# A nanobody against the helical face of a C2 domain-containing protein

The surface covered by this nanobody is made mostly of short helices and neighbouring loops, with hydrophobic side chains lying among polar and charged ones. It belongs to a C2 domain-containing protein from Protostomia. All structures here are computed, and each statement about binding is a prediction from a modelled interface, not a measurement.

Target sequence: MAVFLVVPAHLCMICFQNHHFTVHDNKLGDICFSLRYVPTAGKLTVVILEAKNLKKMDVGGLSDPYVKIALMQNGKRLKKKKTSIKKCTLNPYYNESFTFEVPFEQIQKVNLVVTVVDYDRIGTSEPIGKVVLGYNASGTELRHWSDMLASPRRPIAQWHTLKDPEDEKKD

Starting nanobody: QVQLQESGGGLVQAGGSLRLSCVASGRVSSRRMSVWFRQAPGKERKFVAAIVGEDTDLAESVKGRFTISRDNAKNTVHLQMNSLKPEDTAVYYCHSLDLDTFKHYWGKGTQVTVSS

Residues are numbered sequentially along each chain, without an antibody numbering scheme. Each candidate adds one mutation to the baseline, the best nanobody so far.

## CDR3 and the CDR2 aspartate

The first candidate has tyrosine in place of Leu97, and predicted binding is much weaker. This CDR3 leucine only grazes the target's Gln108 and Leu149. The variant cannot be placed reliably on the target, so its contacts are unknown, but a rigid ring with a hydroxyl may fit poorly in a space suited to leucine.

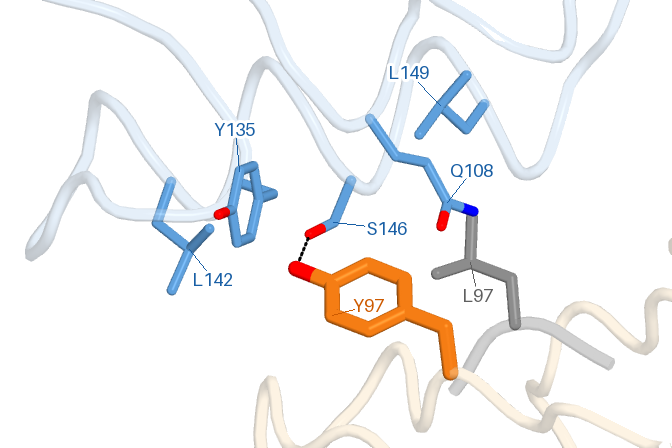
Tyrosine (orange) in place of Leu97 (gray), with target residues in blue, including Gln108, Tyr135 and Leu149. Dashes in these pictures mark polar contacts in a single prediction; the text follows the consensus of the predictions, so the two can differ.

Glutamate in place of Asp57, in CDR2, is predicted to weaken binding. The aspartate rests against the target's Thr40 and forms a salt bridge with its Arg153. Glutamate keeps the charge but adds a methylene group, which may carry the carboxylate out of position, although the new arrangement is uncertain.

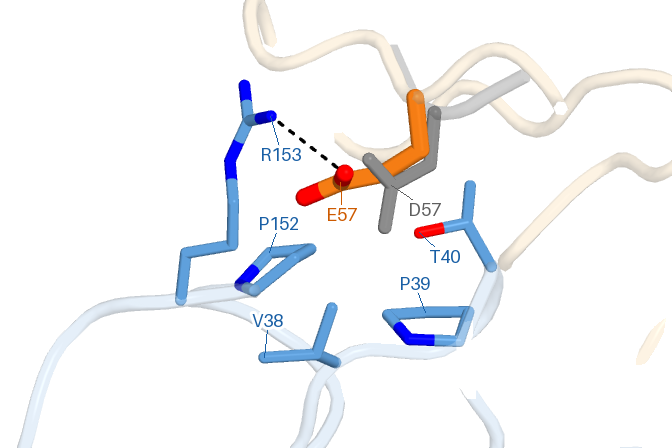
Glutamate in place of Asp57, near target residues Pro39, Thr40 and Arg153.

With alanine in place of Leu97, the modelled interaction gets much weaker. No dependable complex emerges, and leucine's light contacts with the target hardly explain so large a loss. Its bulk may instead support the shape of CDR3.

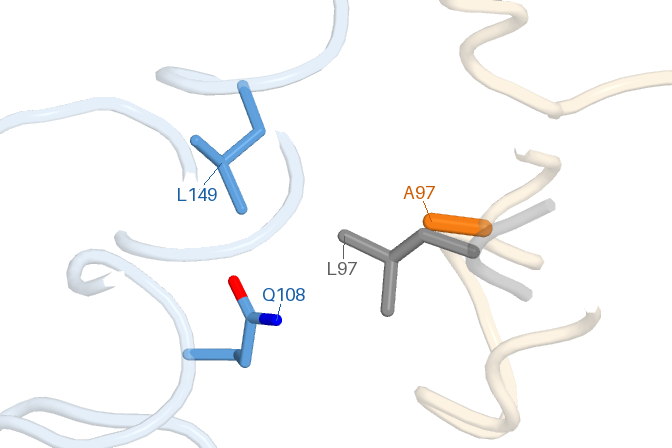
Alanine in place of Leu97, with the target's Gln108 and Leu149.

Asparagine in place of Asp57 is predicted to be strongly deleterious. The amide is about the size of aspartate but neutral, so it cannot form the salt bridge to the target's Arg153. The variant's contacts are unresolved, but comparison with glutamate suggests that both charge and reach matter.

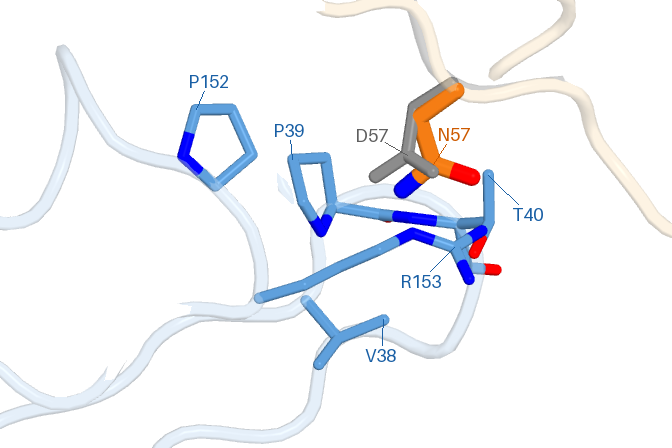
Asparagine in place of Asp57, overlaid on the baseline pose near the target's Thr40 and Arg153.

## Along the CDR2 loop

Isoleucine in place of Leu58 is predicted to improve binding, and this candidate becomes the baseline. Both side chains merely brush the target's Thr40, so the contacts do not explain the gain. Isoleucine branches next to the backbone and favors extended conformations, which might steady the nanobody's adjacent Asp57.

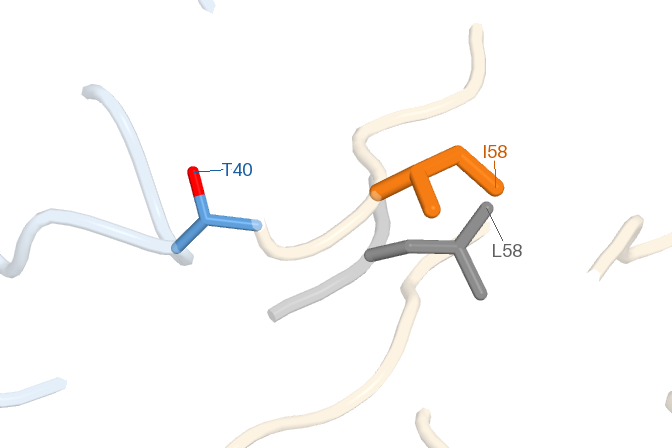
Isoleucine in place of Leu58, beside the target's Thr40.

With isoleucine in place of Thr56, predicted binding is stronger, and the mutation joins Ile58 in the baseline. Before and after, this position makes a backbone hydrogen bond to the target's Arg153. Isoleucine keeps threonine's branching while shedding its hydroxyl, but no new contact at this position accounts for the benefit.

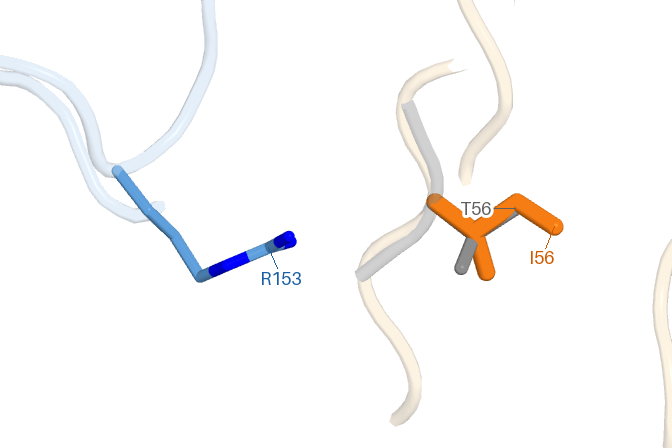
Isoleucine in place of Thr56, beside the target's Arg153.

Serine in place of Glu54 is predicted to be neutral, so the baseline keeps glutamate. Neither residue makes lasting contact with the target, which probably explains why removing a charge has so little effect.

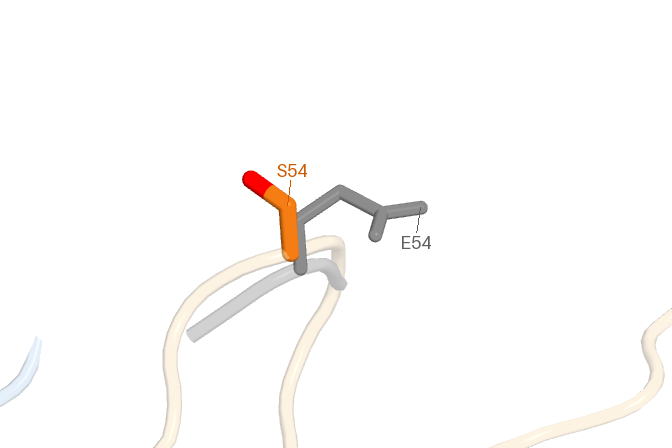
Serine in place of Glu54, with no target residue near enough to be shown.

## Where CDR1 and CDR3 meet the helices

Valine in place of Met33 is predicted to impair binding severely. In the baseline, this CDR1 methionine lies against the target's Phe104 and Leu149, which belong to different helices. The variant has no trustworthy placement. Although valine is also hydrophobic, it is probably too short to reach as far as flexible methionine does.

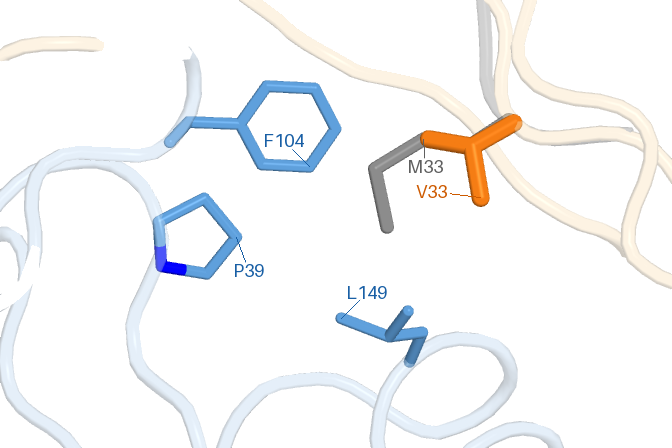
Valine in place of Met33, with target residues Pro39, Phe104 and Leu149.

The candidate with valine in place of Phe102 has much weaker predicted binding. This CDR3 ring nestles among the target's Tyr135, Leu142, Trp145, Ser146 and Leu149. Where valine would sit is unclear, but so small a side chain would likely leave much of this largely hydrophobic pocket empty.

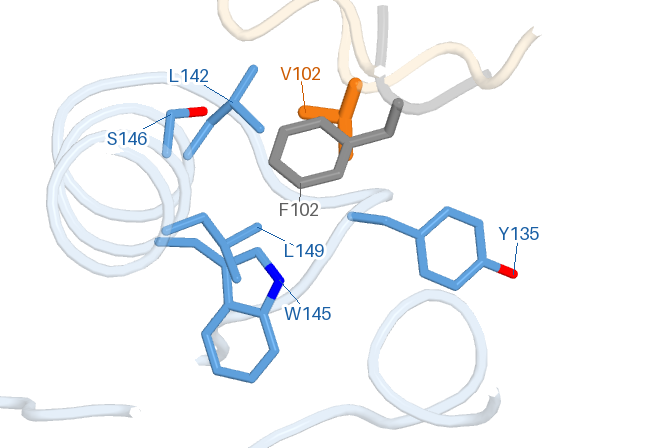
Valine in place of Phe102, among the target's Tyr135, Leu142, Trp145, Ser146 and Leu149.

With tryptophan in place of Val35, the modelled interaction gets far weaker. The valine touches the target's Phe104, as do the nanobody's Met33, Phe37 and Phe47. Modelling gives no convincing complex for the variant, plausibly because a large indole ring has no room in this cluster.

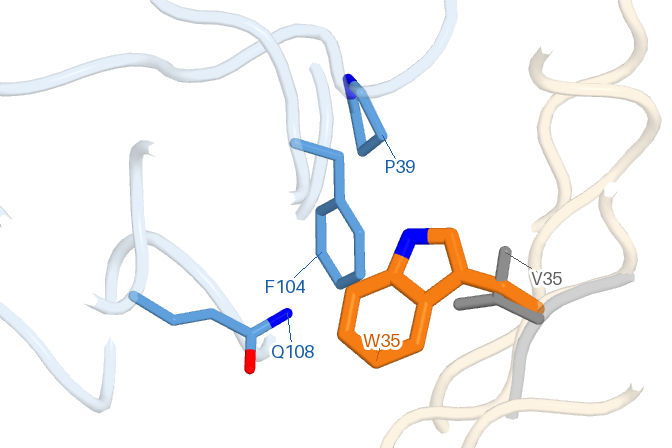
Tryptophan in place of Val35, overlaid on the baseline pose near the target's Pro39, Phe104 and Gln108.

Asparagine in place of Arg31 is predicted to weaken binding greatly. This CDR1 arginine forms a hydrogen bond with the target's Ser146 and a salt bridge with its Asp147. The new contacts cannot be assigned, but asparagine lacks the charge for the salt bridge and may lack the length for the hydrogen bond.

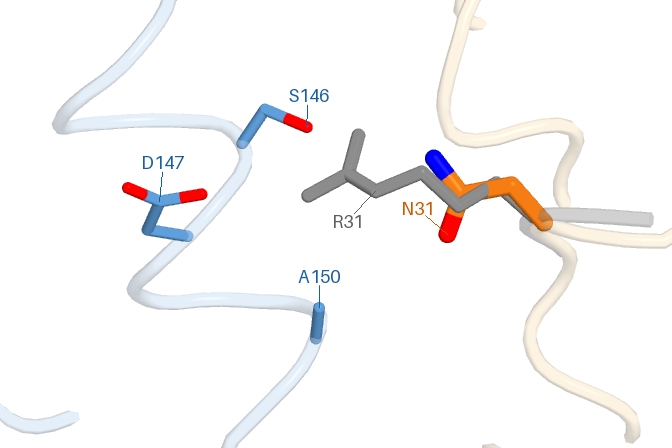
Asparagine in place of Arg31, with target residues Ser146, Asp147 and Ala150.

## CDR2 and CDR3 on the flanks of the site

Phenylalanine in place of Asp55 leaves predicted binding about the same and is not carried forward. Aspartate touches the target's Pro152 and pairs with its Arg154, whereas the ring lies against both of these and the target's Ser151. Broader packing may roughly repay the lost salt bridge.

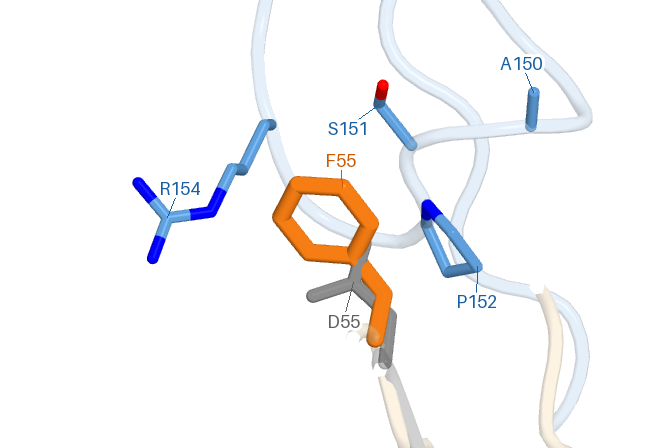
Phenylalanine in place of Asp55, near the target's Ser151, Pro152 and Arg154.

Glycine in place of Leu97 is predicted to be highly deleterious. In the current baseline the leucine contacts the target's Phe104, while the variant yields no reliable structure of the complex. Glycine removes the side chain and can loosen the backbone. Together with tyrosine and alanine, it suggests that this position needs a hydrophobic residue of about leucine's size and shape.

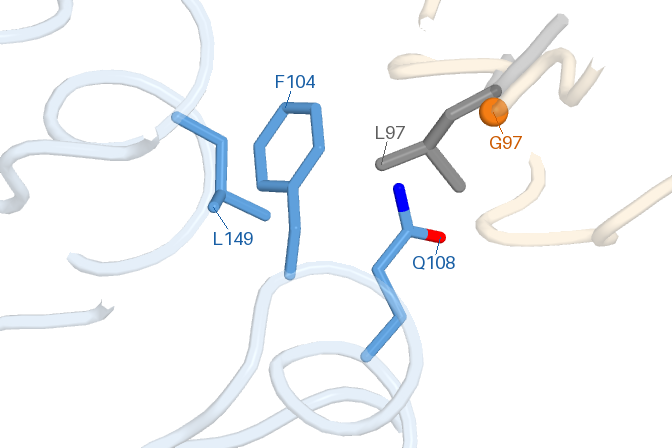
Glycine in place of Leu97, with target residues Phe104, Gln108 and Leu149.

For glutamine in place of Asp57, predicted binding is far weaker. The aspartate now sits against the target's Pro39 and Thr40, hydrogen bonds to both the backbone and side chain of that threonine, and keeps its salt bridge to the target's Arg153. Glutamine's placement is uncertain, but it is both longer and neutral, combining the apparent drawbacks of glutamate and asparagine.

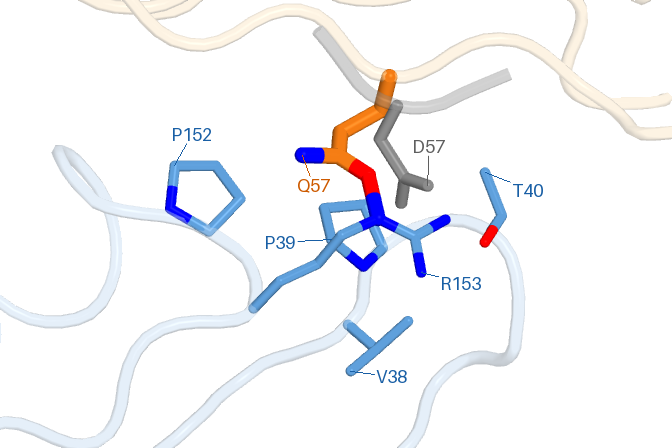
Glutamine in place of Asp57, near the target's Pro39, Thr40 and Arg153.

Serine in place of His104, in the nanobody's CDR3, is predicted to strengthen binding greatly and enters the baseline. Both residues only skim the target's Gln108, and the contacts change elsewhere. The nanobody's His95 gains a hydrogen bond to that glutamine and loses contact with the target's Phe104, while the nanobody's Met33 trades the target's Leu149 for its Pro39. The smaller side chain may let the interface settle differently, though this is an inference.

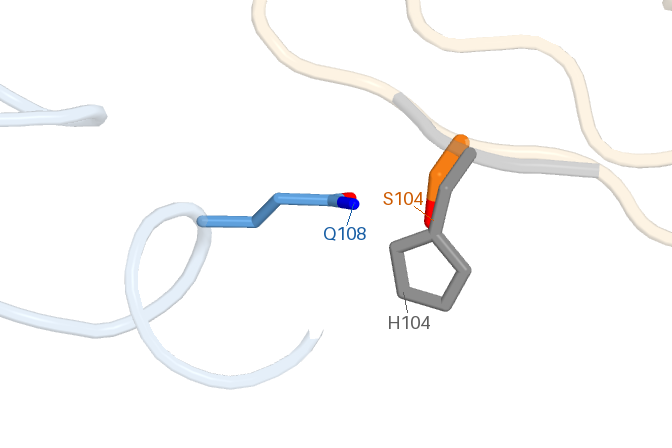
Serine in place of His104, beside the target's Gln108.

## The interface as a whole

The best design carries isoleucine in place of Thr56, isoleucine in place of Leu58 and serine in place of His104. Its predicted binding is much stronger than that of the starting nanobody, and its interface is modelled with confidence.

Final nanobody: QVQLQESGGGLVQAGGSLRLSCVASGRVSSRRMSVWFRQAPGKERKFVAAIVGEDIDIAESVKGRFTISRDNAKNTVHLQMNSLKPEDTAVYYCHSLDLDTFKSYWGKGTQVTVSS

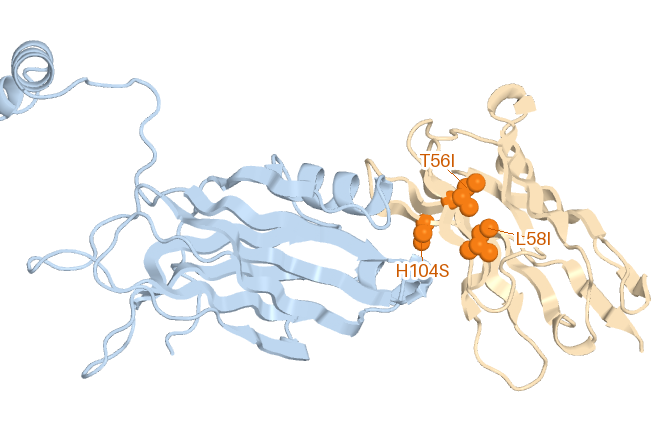
The final complex, with the target in pale blue, the nanobody in pale orange and its Ile56, Ile58 and Ser104 side chains as orange spheres.

The predictions favor a binder that covers this target's hydrophobic surface with closely fitted side chains. On the nanobody, that means a large aromatic at position 102 for the pocket by the target's Trp145, long and flexible methionine at 33, compact valine at 35 and leucine at 97. Framework residues Phe37 and Phe47 help surround the target's Phe104, although no candidate tests them.

Around this core, the predictions favor two charged anchors on the binder: arginine at 31 for the target's Asp147, and aspartate at 57 for its Thr40 and Arg153. They also favor isoleucine at binder positions 56 and 58 and a small serine at 104, even though these side chains have little direct contact with the target. Binder positions 54 and 55 each tolerate the one substitution tried. The changes to avoid, according to the models, are shrinking the binder's side chains at 33, 97 or 102, putting bulky aromatics at 35 or 97, neutralizing either anchor, and lengthening the aspartate at 57.